# Shaping a minibinder against a tail assembly chaperone

The starting design is a 77-residue minibinder that lays its first two helices against the target, a tail assembly chaperone.

Target sequence: MEAIKLDIDTAVKLINDAIEERGEDYVYPKEPGRDCLYVHTDSVWDPDEEEYVYSEGTTPGCLVGLAFAKAGVPLEEFAPFEGSDAEALIDGFEAKGIVTDVDPKVKNLLYRAQFLQDSGSSWGQARKAAYAESLGCNPDGTMIDGN

Starting binder: NELLDRLMSYVASLVEKALKKIDSLEEAKKKIERYKEDSLIVIKYNGPPEEYEELKKIVEKQFDIFVKYVEEKKKQK

Backbone model:
């Protein structure tokens, strides 16, 4: 796959597209006090191989997971980073050549959106807060005047 | 307060991870300070605006406890 240039415009597009798919009011279902999962997987016991195998039920999970999946990142690339925050994920993707030209504001933005999601915010609320606090902009991309 | 309970439960899990993964006390404290900043953002955008200053004081008190906890755990190692 071709590397994803992770500038502000790209990150905003990926977040907006993920939210458009699941809706602004979507609240990511997770156990309190636990991390999100970038990818949700089903596993079934394979008696011939005597191991668990992933089924066709593997799907993008949390906001950051869906955003990168929609950008074309293969779902298996997330597995080493489950349990890590979005900054660690982005650093890992950069080291593997999955993303390039990573803007530090984008790392902060995705980390913050994940934090907000994981604390129980809807994705619309997570975007509103993360865009305002990390980028100084409204959800529609317009700049917040010096409020 | 359900918002505060969910938030502090999540942060407690992050503090435990920081203890395990970060050897430096100073780097762990930087991580915790960042969790505090983001916690204040959560209550700003998801909590009642009229309660913000009260909730902020509770969050700040809890983060003082998290910092002391990490300091004690790092000293034992």
């Amino acid at each position: 796959m071709e590397a994803i240039k992770l500038d502000i415009d790209t990150a905003v597009k990926l977040i907006n597209d993920a939210i458009e798919e699941r809706g602004e009011d979507y609240v990511y279902p997770k156990e309190p006090g636990r991390d999100c999962l970038y990818v949700h997987t089903d596993s079934v016991w394979d008696p011939d191989e005597e191991e668990y195998v992933y089924s066709e039920g593997t799907t993008p999970g949390c906001l950051v997971g869906l955003a990168f999946a929609k950008a074309g990142v293969p779902l298996e690339e997330f597995a080493p980073f489950e349990g890590s925050d979005a900054e660690a994920l982005i650093d890992g993707f950069e080291a593997k050549g999955i993303v390039t030209d990573v803007d530090p504001k984008v790392k902060n933005l995705l980390y913050r959106a994940q934090f907000l999601q994981d604390s129980g915010s809807s994705w619309g609320q997570a975007r509103k807060a993360a865009y305002a606090e990390s980028l100084g902009c409204n959800p529609d991309g317009t700049m917040i005047d010096g409020n | 307060n359900e918002l505060l309970d969910r938030l502090m439960s999540y942060v407690a899990s992050l503090v435990e991870k920081a203890l395990k993964k970060i050897d430096s006390l100073e780097e762990a404290k930087k991580k915790i300070e960042r969790y505090k900043e983001d916690s204040l953002i959560v209550i700003k955008y998801n909590g009642p605006p009229e309660e913000y200053e009260e909730l902020k004081k509770i969050v700040e008190k809890q983060f003082d406890i998290f910092v002391k906890y990490v300091e004690e755990k790092k000293k034992q190692k």

The binder's L7, Y10, L14, D38 and V42 gather around the target's F115, while binder I41 and Y45 lie toward target E133. Salt bridges link binder K17, K31, R34, D38 and K44 to target D35, D85, E87, R112 and E133, respectively. Every structure and change in binding here is computed rather than measured.

## Round 1: V42F

What's the binding verdict on V42F, in helix 2?

Prediction: Favorable, with stronger binding. Valine rests against target F115, L116 and S119. Phenylalanine gives up F115 but reaches target S121, while binder V11 picks up F115. The larger ring plausibly covers the end of this target helix better. This design becomes the current lead.

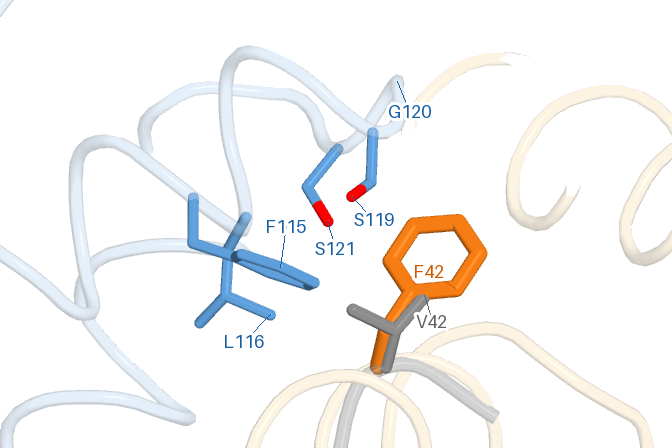
V42F beside target F115, L116 and S119 to S121, with the old side chain gray, the new one orange and target residues blue. Each close-up shows one of several predicted models, with close polar atoms joined by dashes; some don't hold up in repeat predictions, and the text doesn't count them.

## Round 2: D38E

Does D38E compromise binding relative to the current lead?

Prediction: No, it roughly matches it. Either acid on helix 2 pairs with target R112 and touches F115. The longer glutamate also reaches target Y111, but binder R34 now sits near the like-charged target R112 and some packing elsewhere goes, perhaps cancelling any gain. Aspartate stays.

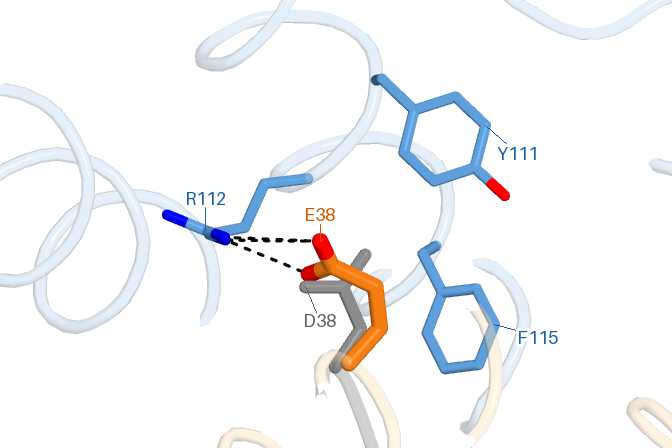
D38E with target Y111, R112 and F115.

## Round 3: Y10N

Frankly, is Y10N bad news for binding?

Prediction: No, it's neutral news. This helix 1 tyrosine lies against target F115 and hydrogen-bonds to D118. Asparagine loses both interactions but bonds to target K30 and S119, apparently a fair exchange. The lead is unchanged.

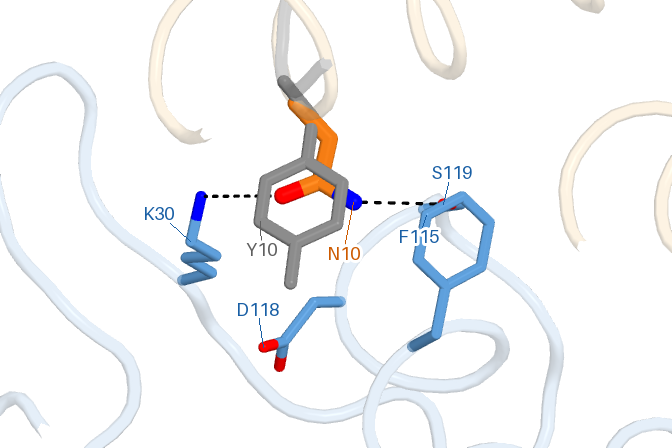
Y10N with target K30, F115, D118 and S119.

## Round 4: K21P

What's the verdict on K21P?

Prediction: Indifferent, with no real change in binding. The helix 1 lysine only grazes target G83, and proline makes no lasting contact. Binder K31 also loses its salt bridge to target D85, suggesting that this pair is dispensable. The proline is not kept.

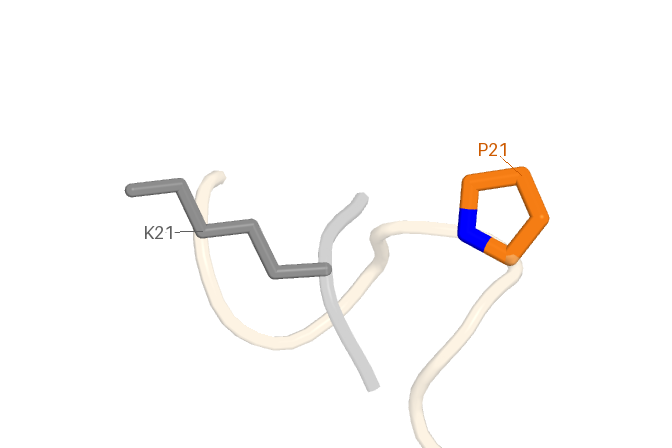
K21P, with the old binder laid onto the new pose and no target residue near enough to draw.

## Round 5: Y10K + E37Y

Does Y10K + E37Y compromise binding?

Prediction: Yes, severely. Lysine at 10 loses the packing with target F115 and the hydrogen bond to D118. On helix 2, tyrosine at 37 trades a salt bridge with target R112 for simple contact. Binder V11 and Y35 also leave target F115. Uncovering that ring may be costly, though neither mutation can be blamed alone. Both are dropped.

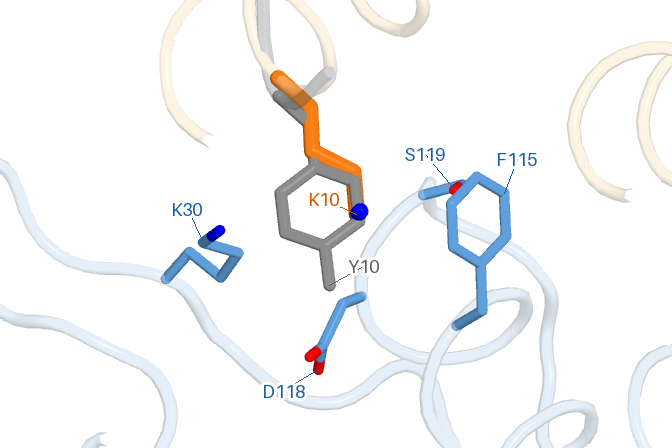
Y10K with target K30, F115, D118 and S119.

## Round 6: F42I

Is F42I bad news for binding?

Prediction: Yes, binding suffers greatly. Isoleucine touches target F115 and L116 but misses S119 and S121, and neighbouring packing shifts. Like the original valine, it is branched and shorter than phenylalanine, so reach and shape seem to matter beyond greasiness. F42 stays.

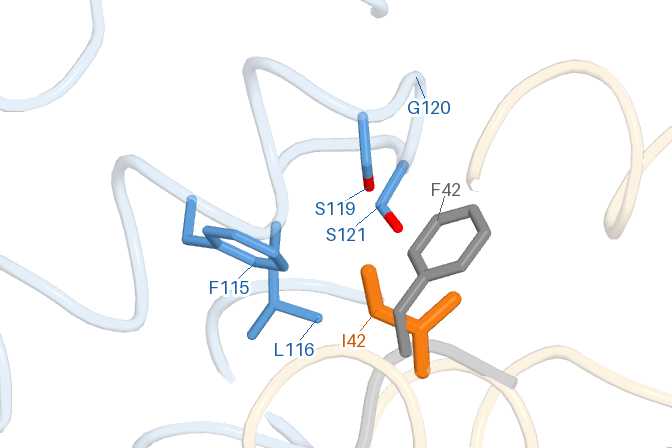
F42I with target F115, L116 and S119 to S121.

## Round 7: E37V

What's the binding verdict on E37V?

Prediction: Indifferent, with binding about level. Valine merely brushes target R112, where glutamate forms a salt bridge. Binder D38 also pairs with that arginine, which may make a second acid unnecessary. The lead keeps E37.

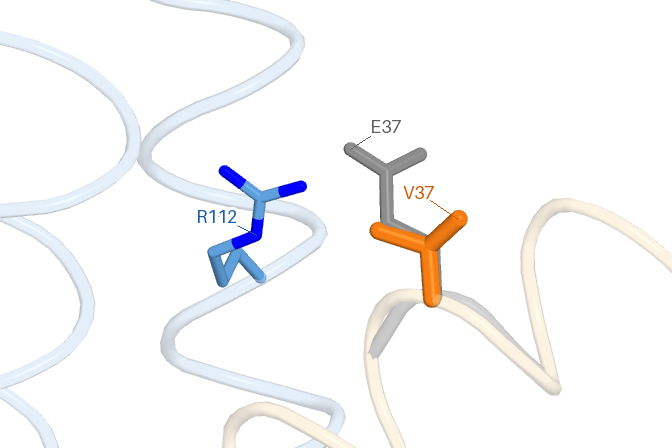
E37V with target R112.

## Round 8: R6Q + I41K

Does R6Q + I41K weaken binding relative to the current lead?

Prediction: Yes, by a wide margin. On helix 1, glutamine at 6 loosens the contact with target G120. On helix 2, lysine at 41 loses target L116 and brings positive charge beside target R112, whose bridge to binder E37 breaks. Repulsion and lost hydrophobic packing are plausible causes, but the mutations are not tested separately. Neither is kept.

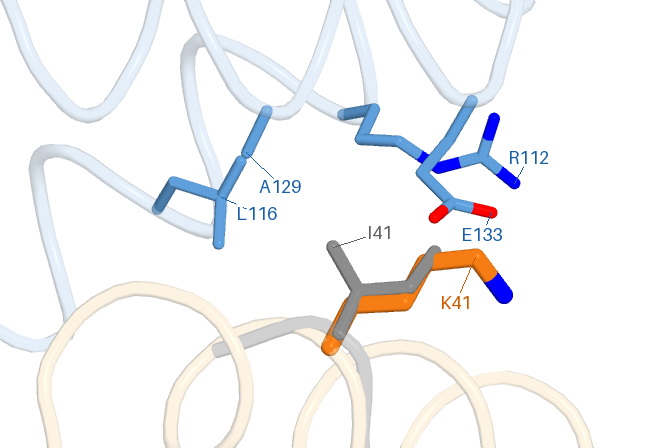
I41K with target R112, L116, A129 and E133.

## Round 9: S13H + K77Q

Honestly, is S13H + K77Q bad news for binding?

Prediction: No, good news: binding rises. In the current lead, S13 on helix 1 has no stable partner. Histidine lies along the target's G33, R34 and D35, hydrogen-bonding to D35 and the G33 backbone. Binder S9 and Y10 also gain contacts with this loop. Position 77, at the binder's tail, has no lasting contact before or after, so histidine is the likelier contributor, although it is not tested alone. Both mutations enter the current lead.

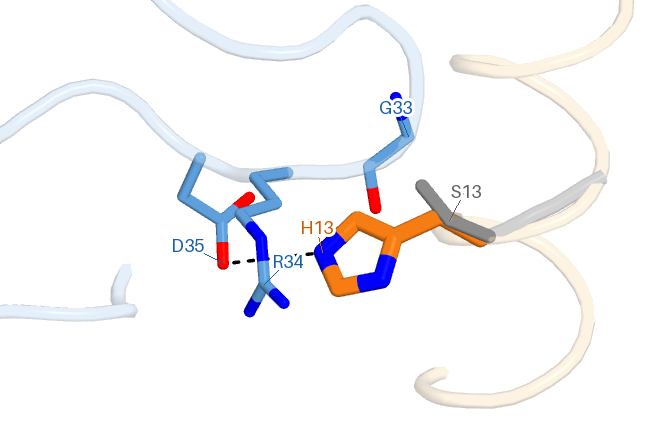
S13H with target G33, R34 and D35.

## Round 10: S9D

What's the verdict on S9D, in helix 1?

Prediction: Indifferent, with no real change in binding. Serine and aspartate both rest against target P32, which offers no charge for an acid to pair with. Serine stays.

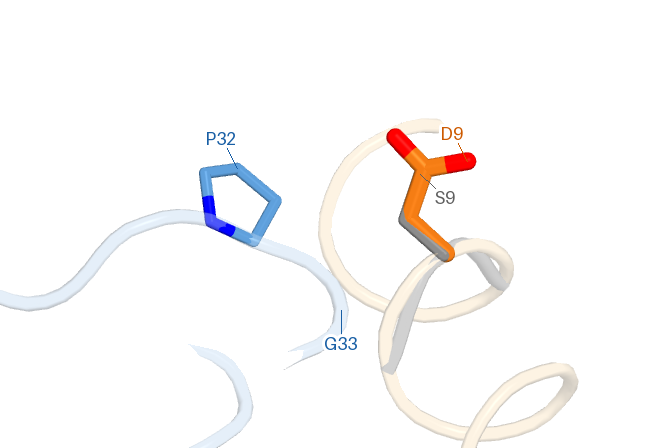
S9D with target P32 and G33.

## Round 11: I41F

Does I41F compromise binding?

Prediction: Yes, heavily. Phenylalanine keeps target R112 and E133 but loses L116. Binder Y35, E37 and F42 lose contacts too, despite gains at D38 and Y45. The ring probably fits poorly here and disturbs its neighbours. Isoleucine stays.

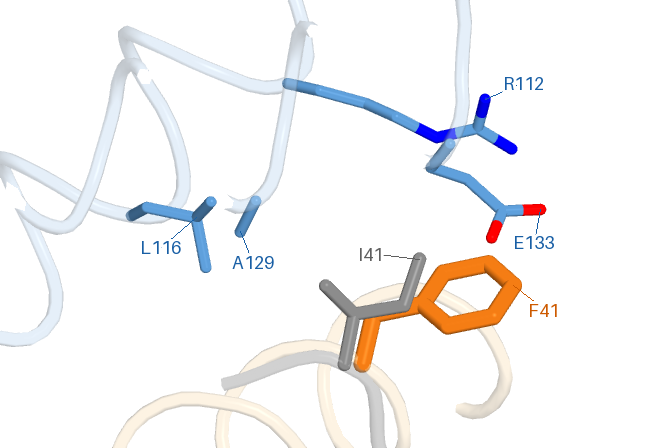
I41F with target R112, L116, A129 and E133.

## Round 12: R34H

Is the binder mutation R34H bad news?

Prediction: No, binding holds about steady. Histidine on helix 2 gives up arginine's salt bridge to target E87 and its packing against Y111, while binder V11 regains target F115. The lost contacts may be minor or compensated. The lead is unchanged.

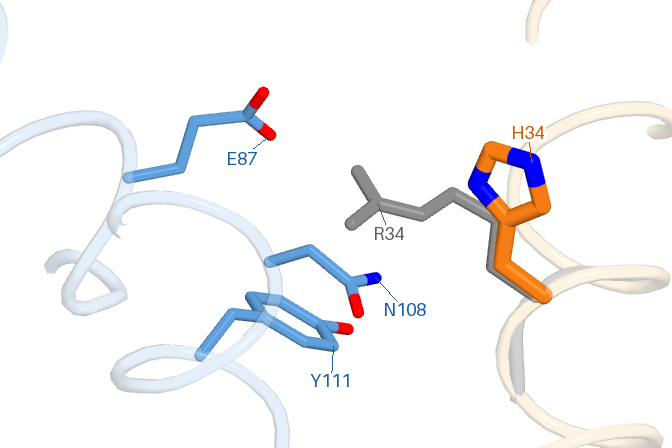
R34H with target E87, N108 and Y111.

## Round 13: K44R

What's the binding verdict on K44R, in helix 2?

Prediction: Indifferent, with binding much the same. Arginine preserves the charge, yet the salt bridge to target E133 fades to a glancing touch. That bridge seems to add little, perhaps because water competes for it. Lysine stays.

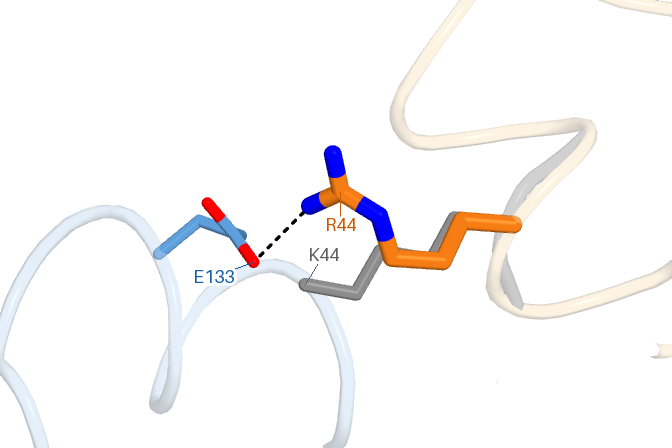
K44R with target E133.

## Round 14: H13T + I41L

Does H13T + I41L compromise binding relative to the current lead?

Prediction: Yes, it does. Threonine touches only target G33 and loses histidine's hydrogen bonds, while binder S9 and Y10 lose their hold on that loop. Leucine, though the same size as isoleucine, misses target L116. Either mutation or both could be responsible, and neither is kept.

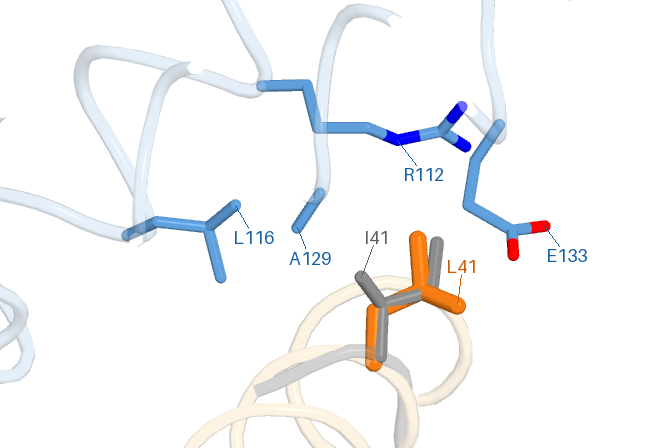
I41L with target R112, L116, A129 and E133.

## Round 15: S9D + Y35V

Plainly put, is S9D + Y35V bad news for binding?

Prediction: No, the news is neutral. Position 9 still meets target P32, and valine at 35 on helix 2 touches target F115 as tyrosine does. A large ring appears unnecessary there. The lead is unchanged.

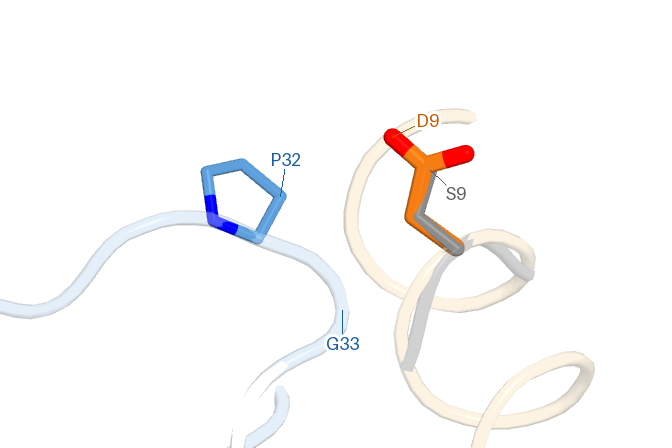
S9D with target P32 and G33.

## Round 16: Y10K + H13K

What's the verdict on Y10K + H13K?

Prediction: Unfavorable, with weaker binding. Lysine at 10 loses target R34, F115 and the hydrogen bond to D118, and lysine at 13 finds no lasting partner. Binder F42 also slips from target G120 and S121. Flexible, charged chains seem poor substitutes for these rings, though their separate costs are unknown. Both are dropped.

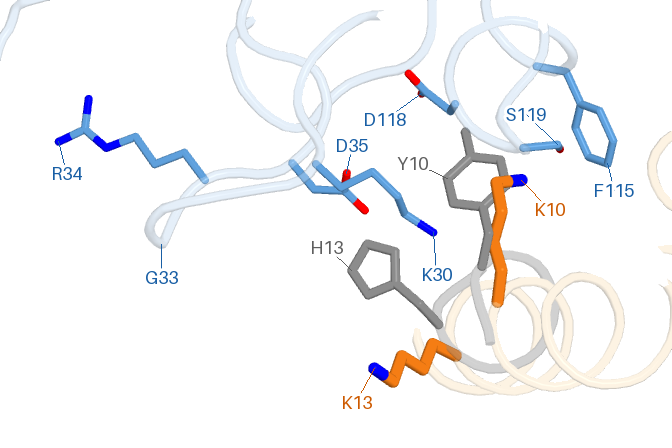
Y10K + H13K with target K30, G33 to D35, F115, D118 and S119.

## The final design

The best design overall carries S13H + V42F + K77Q and is predicted to bind far more strongly than the start, with a confidently modelled interface.

Final binder: NELLDRLMSYVAHLVEKALKKIDSLEEAKKKIERYKEDSLIFIKYNGPPEEYEELKKIVEKQFDIFVKYVEEKKKQQ

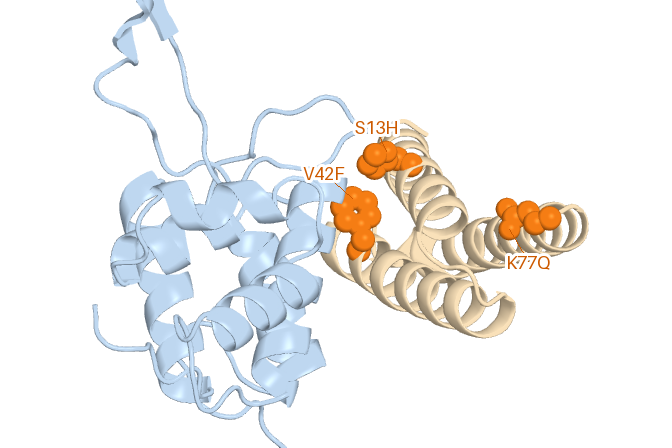
The final complex, with the target pale blue, the binder pale orange and the side chains changed by S13H + V42F + K77Q as orange spheres.

So what does this target want? The predictions favor hydrophobic cover over its F115 and L116. On the binder, that means an aromatic ring at 42 reaching toward target S121, and isoleucine at 41, the only residue tried there that holds target L116. They also favor the design with histidine at 13, hydrogen-bonded to the target's G33 to D35 loop. Binder position 10 accepts tyrosine or asparagine, both making hydrogen bonds, and 38 accepts either acid opposite target R112.

The salt bridges from binder positions 31, 34, 37 and 44 each appear expendable when lost singly. The predictions argue against isoleucine at 42 and phenylalanine at 41. Lysine at 10, 13 or 41, threonine at 13 and leucine at 41 also look best avoided, though that evidence comes only from paired mutations.